User: The target is an HPt domain-containing protein from Eubacteriales.

Target sequence: MDKERLKAAGIDADGALERLMGSEALMARLFRKFLEDGTFAALLESVNAGEKEEALKASHTLKGMCGNLSMDRLYRLFTAQVDLMRSEDWDGAAAMMPQISAAYEEAVSAIRDCFG

Starting nanobody, numbered sequentially along its chain: QVQLQESGGGLVQAGGSLRLSCTASGRTSDLSNMGWFRQAPGKEREFVATVIIPFDITDYADSVKGRFTISRDNAKNTVYLQMNSLKPEDTAVYYCAARGPFGSLGLGGYEYWGQGTQVTVSS

The two are predicted to dock like this:
């Protein structure tokens, strides 16, 4: 496992392993599941369509996934986005999408390289 | 702020089955894992099973693989532990546990615990 590749993409592999009680097999299963997951596409679609309830659901789900996998950069971004949505600042939440998309693509690229 | 309530414990003959339930209330939307631990008399509390939210991926202690199944109710903050082919060594107090938001305590462990429910397997 290339921990430096993951760390450069905002992923703390050691933290993820600790959260998963030392199980490398479970960690790999979760990262692979993340690659297959459609929630980011749902976030993009719902934000573009102005579908507030679906956007919050998607962002909150991604926050939870990132937290479990110690994807610290994305976790902080989704935490901020969820907070904006819950405070009814939908424009602020939508304005985060370019930064979130860039971080997401970096993370997915690193996960594919390490687990794909 | 999160309370966990177990139910479904009891006395059962070896080879039998029980189903435990755990409902979270007072609820944070940020619970990341829910699972089951157990403690037999004179022993340390040990991991039994977990479901990783929102992935819905499960993991089990080797001692229960193939006999126990953890599941989550889509509608709710409830997890179940289906315990089949029970053995006397499964006798323990079973605790529901949940992990809170990433980094909230800085400990990385389960921070919410139920009161426990007794499971007794007679031979």
């Amino acid at each position: 496992m290339d921990k430096e590749r993951l760390k450069a993409a905002g992923i703390d592999a050691d933290g993820a392993l600790e959260r998963l009680m030392g199980s490398e097999a479970l960690m790999a299963r979760l990262f692979r599941k993340f690659l297959e997951d459609g929630t980011f596409a749902a976030l993009l679609e719902s934000v573009n369509a102005g579908e507030k309830e679906e956007a919050l659901k998607a962002s909150h789900t991604l926050k939870g996934m990132c937290g479990n996998l110690s994807m610290d950069r994305l976790y902080r971004l989704f935490t901020a986005q969820v907070d904006l949505m819950r405070s009814e600042d939908w424009d602020g939440a939508a304005a985060m999408m370019p930064q979130i998309s860039a971080a997401y693509e970096e993370a997915v690229s690193a996960i594919r390289d390490c687990f794909g | 702020q999160v309370q966990l309530q177990e139910s479904g414990g009891g006395l059962v003959q070896a080879g039998g089955s029980l189903r435990l339930s755990c409902t979270a209330s007072g609820r944070t939307s940020d619970l990341s894992n829910m699972g089951w631990f157990r403690q037999a008399p004179g022993k340390e509390r040990e991991f039994v099973a977990t479901v990783i939210i929102p992935f819905d991926i499960t993991d089990y202690a080797d001692s229960v693989k193939g006999r126990f199944t953890i599941s989550r109710d889509n509608a709710k903050n409830t997890v179940y532990l289906q315990m089949n082919s029970l053995k006397p060594e499964d006798t323990a107090v079973y605790y529901c546990a949940a992990r809170g938001p990433f980094g909230s305590l800085g400990l990385g462990g389960y921070e919410y615990w139920g009161q426990g429910t007794q499971v007794t397997v007679s031979s």

All structures and changes in binding here are predictions, not measurements.

What does S29D+I57V do to the nanobody?

Model: In CDR1, Ser29 hydrogen-bonds through its backbone to the target's His60, while Ile57 in CDR2 rests against target Leu30 and Lys33. The pair is predicted to strengthen binding, and this variant becomes the current lead. Those contacts persist, and Asp29 adds a salt bridge to target Arg86, a possible source of the gain.

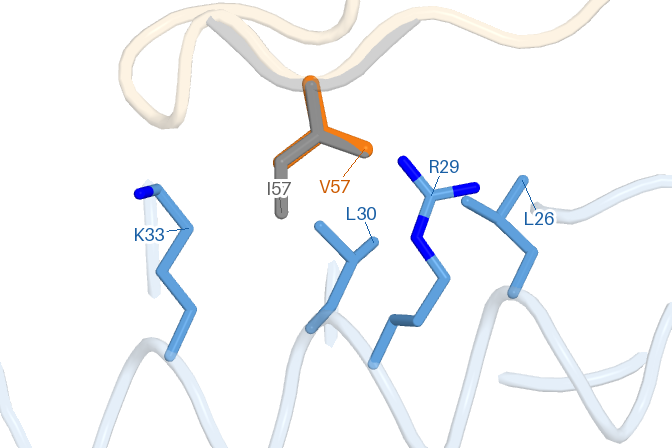
I57V beside target Leu30 and Lys33, with the old side chain gray, the new one orange and target residues blue. Each close-up shows one of several predicted models, with close polar atoms joined by dashes; the description keeps to bonds found in a majority of the models.

User: What about F102L+L107P in CDR3?

Model: Phe102 lies against target Arg19, Gly67 and Tyr75, with a backbone hydrogen bond to that tyrosine; Leu107 grazes target Glu18. Predicted binding is about the same, so the current lead stays. Leu102 keeps only the Arg19 contact and Pro107 remains peripheral. The contacts don't explain why the losses cost so little.

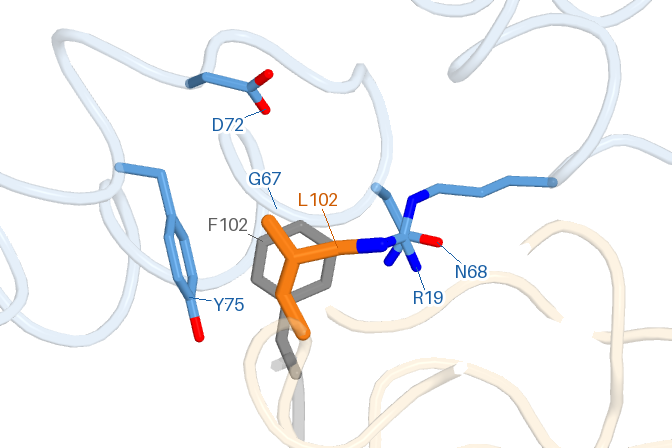
F102L near target Arg19, Gly67 and Tyr75.

User: And F55L+V57M in CDR2?

Model: Phe55 nestles among target Leu30, Lys33, Phe34, Met65 and Leu69, and Val57 shares the first two. The variant is predicted to bind far more weakly and is dropped. It has no reliable bound arrangement. Leucine may underfill this largely hydrophobic patch, or methionine may crowd its edge.

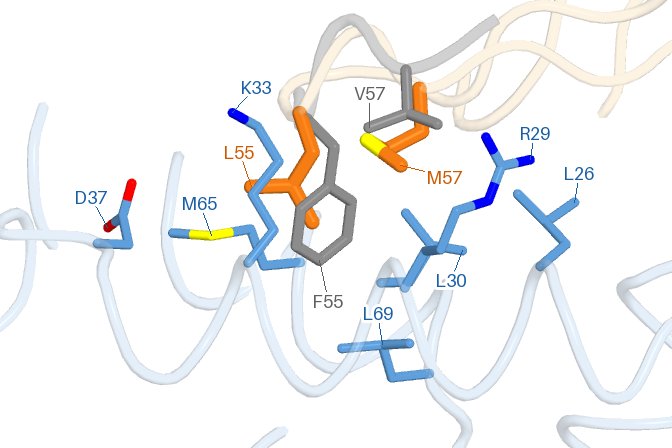
F55L+V57M by target Leu30, Lys33 and Met65.

User: How does D30I+R99N fare?

Model: Asp30 in CDR1 hydrogen-bonds to target His60 and pairs with Lys63; Arg99 in CDR3 leans on target Arg19 and bonds to its backbone. Predicted binding hardly changes, and neither substitution is kept. Both new residues lose steady contact, but binder Leu105 engages target Arg19 and Leu20, perhaps compensating.

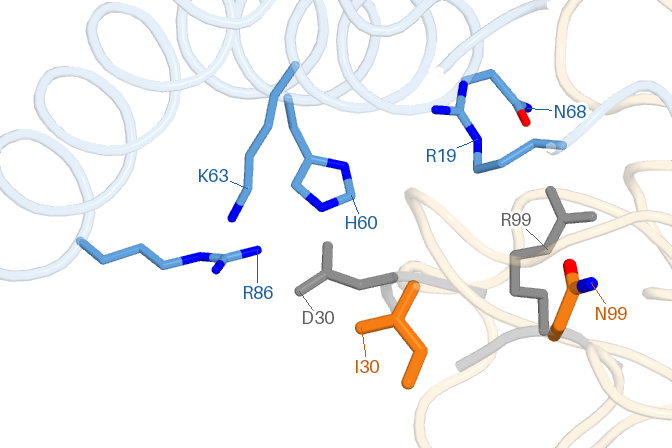
D30I+R99N with target Arg19, His60 and Lys63.

User: What happens with F55Q+D59E?

Model: Phe55 occupies the hydrophobic patch, and Asp59, also in CDR2, touches target Leu26. This variant is predicted to bind about as tightly as the current lead, which stays. Glu59 retains its contact, and Gln55 still reaches target Leu30, Lys33 and Met65, suggesting that a neutral polar chain can cover part of the ring's surface.

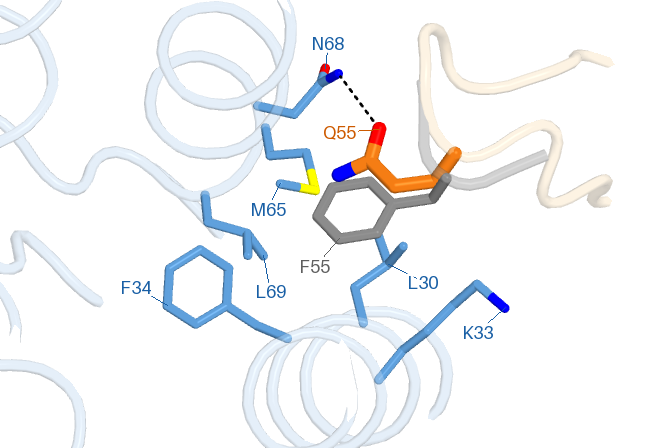
F55Q among target Leu30, Lys33 and Met65.

User: What about F102M alone?

Model: Phe102 spans target Arg19, Gly67 and Tyr75. The substitution leaves predicted binding essentially unchanged and is not adopted. Methionine touches all three without the backbone bond to Tyr75, so a flexible hydrophobic chain seems able to replace the ring.

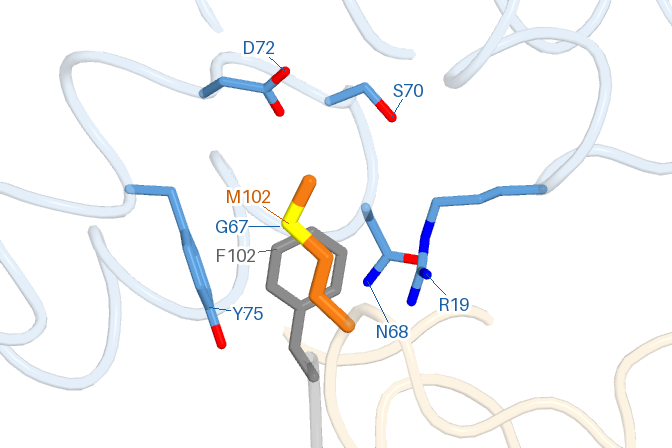
F102M beside target Arg19, Gly67 and Tyr75.

User: The next step is D29S+I52T+F55E+R99D. What comes of it?

Model: Asp29 contacts target His60 and Arg86, Ile52 in CDR2 meets target Leu26 and Leu30, Phe55 fills the patch, and Arg99 holds target Arg19. The combination is predicted to weaken binding greatly and is discarded. No dependable complex emerges. Burying a charge at position 55 is a plausible cause, though any of the four could contribute.

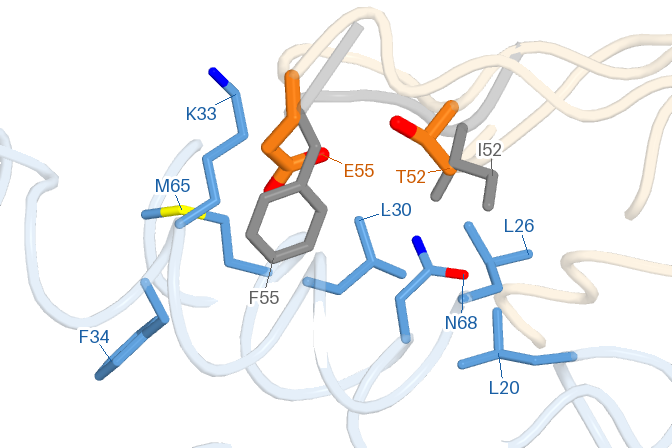
F55E and I52T laid onto the earlier design's pose, near target Leu26, Leu30 and Met65.

User: And L31I+R99G+F102L+G106S?

Model: Leu31 in CDR1 and Gly106 in CDR3 make no lasting contact. Arg99 and Phe102 both touch target Arg19, the latter also Gly67 and Tyr75. The variant is predicted to bind more tightly and becomes the current lead.

Ile31 and Gly99 have no steady partners, and Ser106 brushes target Met21. Leu102 lies on target Gly67 and Tyr75 and makes a backbone hydrogen bond to Arg19. Binder Leu105 now bonds backbone to backbone with that arginine and covers target Leu20 and Met21. Leu105 also moved in with D30I+R99N, so removing Arg99 may let the loop settle, although no step tests that alone.

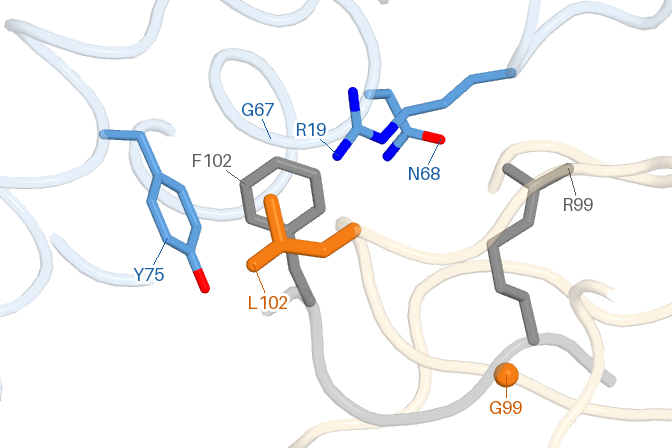
F102L and R99G near target Arg19, Gly67 and Tyr75.

User: What does D29E+D30E+F55W+L105D do?

Model: Asp29 holds target His60 and Arg86, which Asp30 now only skims. Phe55 sits in its patch, and Leu105 runs along target Arg19 to Met21. These substitutions are predicted to weaken binding and are left behind. Glu29 keeps the salt bridge, Glu30 stays marginal, and Trp55 gains a hydrogen bond to target Asp37, but Asp105 disengages. A carboxylate suits target Leu20 and Met21 poorly, which probably outweighs the new bond.

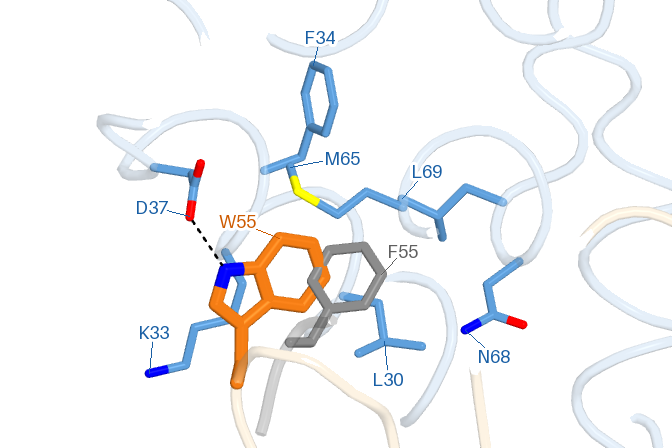
F55W among target Phe34, Asp37 and Met65.

User: How about S32D+P101V?

Model: Ser32 in CDR1 hydrogen-bonds to target Asn68. Pro101 in CDR3 shares a backbone bond with that residue and covers target Gly64 and Gly67. Predicted binding stays level, and the current lead stands. Both bonds disappear, possibly offset by Val101 reaching target Tyr75 and binder Asp30 engaging target His60 and Arg86.

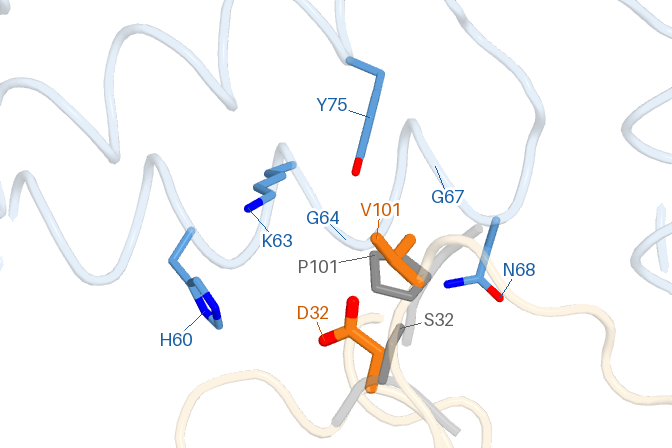
S32D+P101V around target Gly64, Gly67 and Asn68.

User: What if D29S+V57I restores those starting residues?

Model: Asp29 bonds to target His60 and Arg86, and Val57 touches target Leu30 and Lys33. The reversal makes little difference to predicted binding and is not kept. Only the Arg86 salt bridge is lost, so it appears dispensable in this background, despite the pair's earlier benefit.

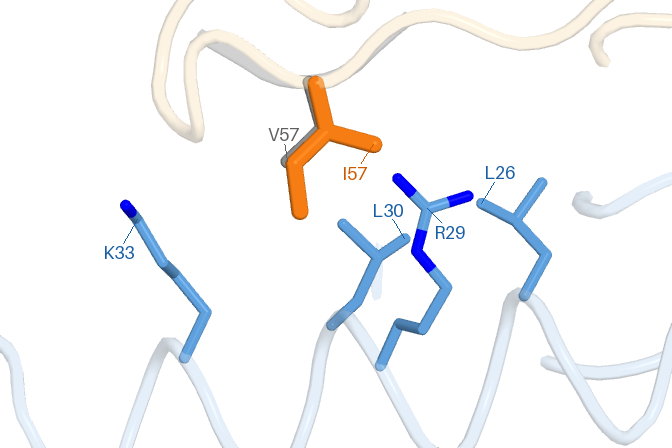
V57I next to target Leu30 and Lys33.

User: And S104G in CDR3?

Model: Ser104 hydrogen-bonds to the backbone of target Glu18. Replacing it is predicted to strengthen binding, and Gly104 joins the current lead. Glycine gives up that bond and merely grazes target Arg19, but binder Leu102 now rests against the arginine. Glycine's small size and flexible backbone may let the loop fit more closely.

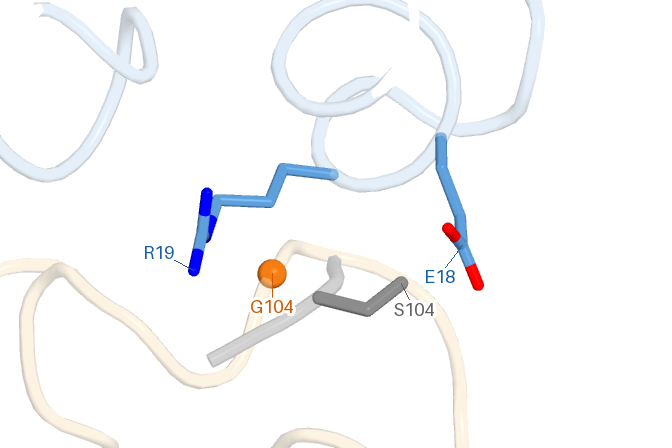
S104G beside target Glu18 and Arg19.

User: What follows from D29Y+D56G?

Model: Asp29 has its backbone bond to target His60 and salt bridge to Arg86; Asp56 in CDR2 has no stable contact. The variant is predicted to bind more tightly and takes over as the current lead. Tyr29 keeps the backbone bond and spreads across target His60, Val82 and Arg86. That broad contact may be worth more than an exposed charge pair, though Gly56, still without a partner, could help by easing the loop.

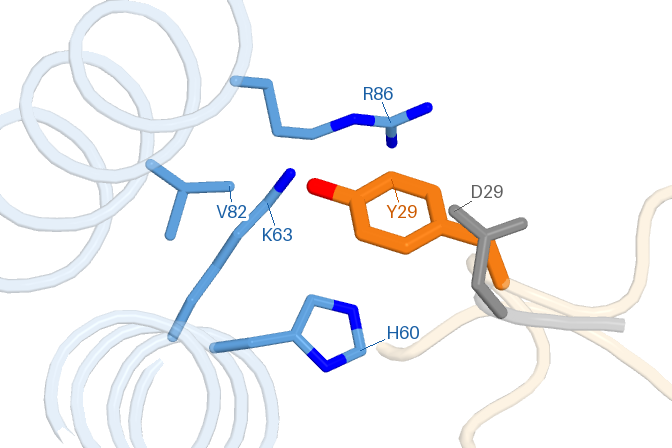
D29Y by target His60, Val82 and Arg86.

User: How does L102H+G104I fare?

Model: Leu102 contacts target Arg19, Gly67 and Tyr75, while Gly104 just reaches Arg19. This pair is predicted to weaken binding sharply and is rejected. His102 keeps the backbone bond but lies only against Tyr75, Ile104 presses on Arg19, and binder Pro101 loses target Gly64. Polarity at 102 or bulk at 104 may unseat the loop.

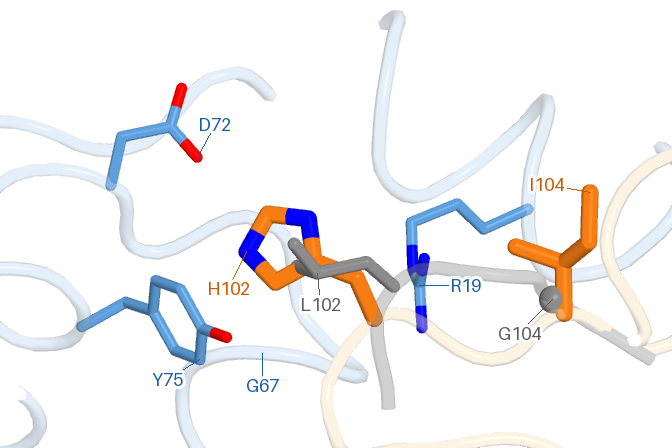
L102H+G104I near target Arg19, Gly67 and Tyr75.

User: What about Y29S+G56S+G99K+L105M?

Model: Tyr29 covers target His60, Val82 and Arg86, neither glycine has a steady partner, and Leu105 follows target Arg19 to Met21. The variant is predicted to bind much more weakly, so the current lead stays. Ser29 retains only its backbone bond, Ser56 remains free, and Lys99 bonds to the backbone of target Arg19 while Met105 lets go. Losing the ring may matter, and a long basic residue at 99 may compete with position 105 for that backbone.

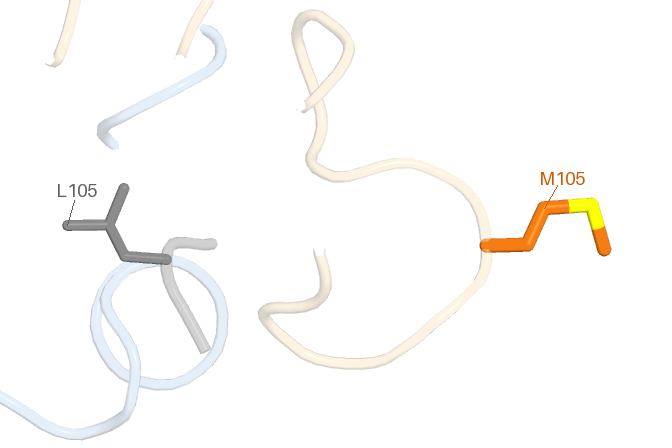
L105M, with the old binder laid onto the new pose and no target residue near enough to draw.

User: And Y29W+P54M+L102V+G104E?

Model: Tyr29 lies across target His60, Val82 and Arg86, and Pro54 in CDR2 on target Gly64 and Met65. Leu102 spans target Arg19, Gly67 and Tyr75, with Gly104 skimming Arg19. Together the substitutions are predicted to weaken binding severely, and none is kept. Trp29 scarcely reaches His60, Met54 trades Gly64 for target Thr61, Val102 holds only Gly67, and Glu104 finds no partner. Binder Leu105 also loses its backbone bond. The fit seems disturbed in all three loops, so no single substitution can be blamed.

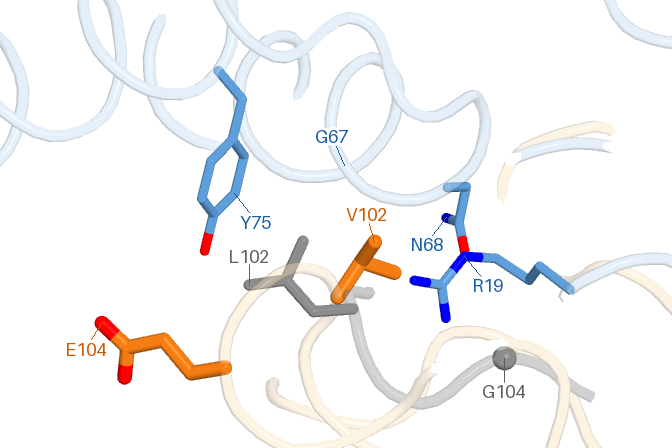
L102V and G104E with target Arg19, Gly67 and Tyr75.

User: What does L102F do by itself?

Model: Leu102 touches target Arg19, Gly67 and Tyr75. With phenylalanine, the nanobody is predicted to bind more weakly, so leucine stays. Phe102 preserves the backbone bond to Arg19 but rests only on Tyr75. Since F102L+L107P was neutral earlier, leucine's advantage probably depends on the surrounding loop.

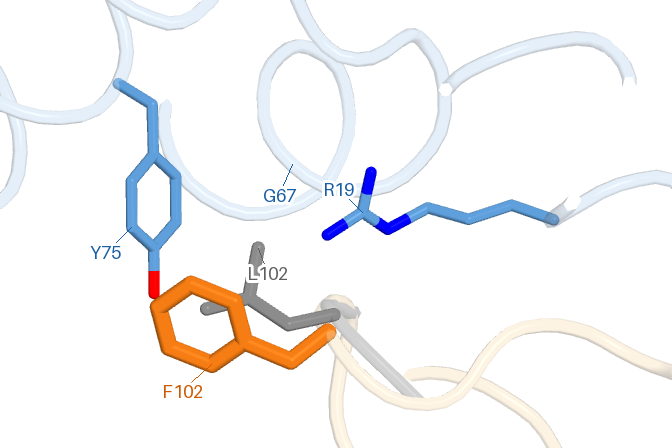
L102F beside target Arg19, Gly67 and Tyr75.

User: And Y29F?

Model: Tyr29 covers target His60, Val82 and Arg86, with a backbone bond to the histidine. Predicted binding is much the same, and tyrosine is retained. Phe29 makes the same contacts, suggesting that the hydroxyl adds little.

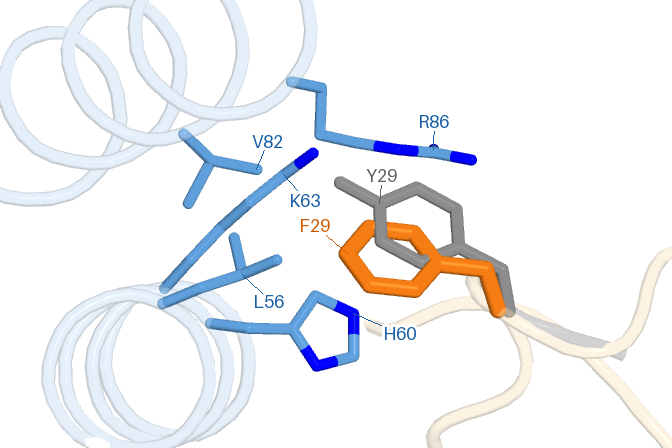
Y29F near target His60, Val82 and Arg86.

User: Which design is best overall?

Model: The current lead, carrying S29Y+L31I+D56G+I57V+R99G+F102L+S104G+G106S, is predicted to bind far more tightly than the starting nanobody.

Its sequence: QVQLQESGGGLVQAGGSLRLSCTASGRTYDISNMGWFRQAPGKEREFVATVIIPFGVTDYADSVKGRFTISRDNAKNTVYLQMNSLKPEDTAVYYCAAGGPLGGLSLGGYEYWGQGTQVTVSS

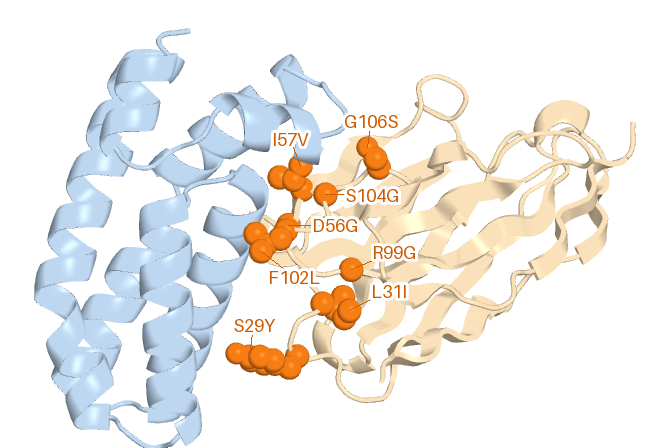
The whole final complex, with the target pale blue, the binder pale orange and side chains that differ from the start as orange spheres.

User: What does this target want from a binder?

Model: The predictions favor close-fitting nonpolar side chains on its helices, supported by backbone hydrogen bonds. In CDR1, that means tyrosine or phenylalanine at 29 against target His60, Val82 and Arg86, with binder Ser32 and Asn33 bonding to target Asn68. In CDR2, Phe55, flanked by Ile52, Pro54 and Val57, covers the patch around target Leu30 and Met65, though glutamine at 55 is tolerated alongside D59E. In CDR3, they favor Leu102 between target Arg19 and Tyr75, Leu105 on target Leu20 and Met21, glycine at 104 and probably a small residue at 99.

They disfavor phenylalanine at 102 in the final loop. Less certainly, because these substitutions come in groups, they argue against acidic residues at 55 or 105, leucine at 55 with methionine at 57, histidine or valine at 102, bulk at 104 and a long basic side chain at 99.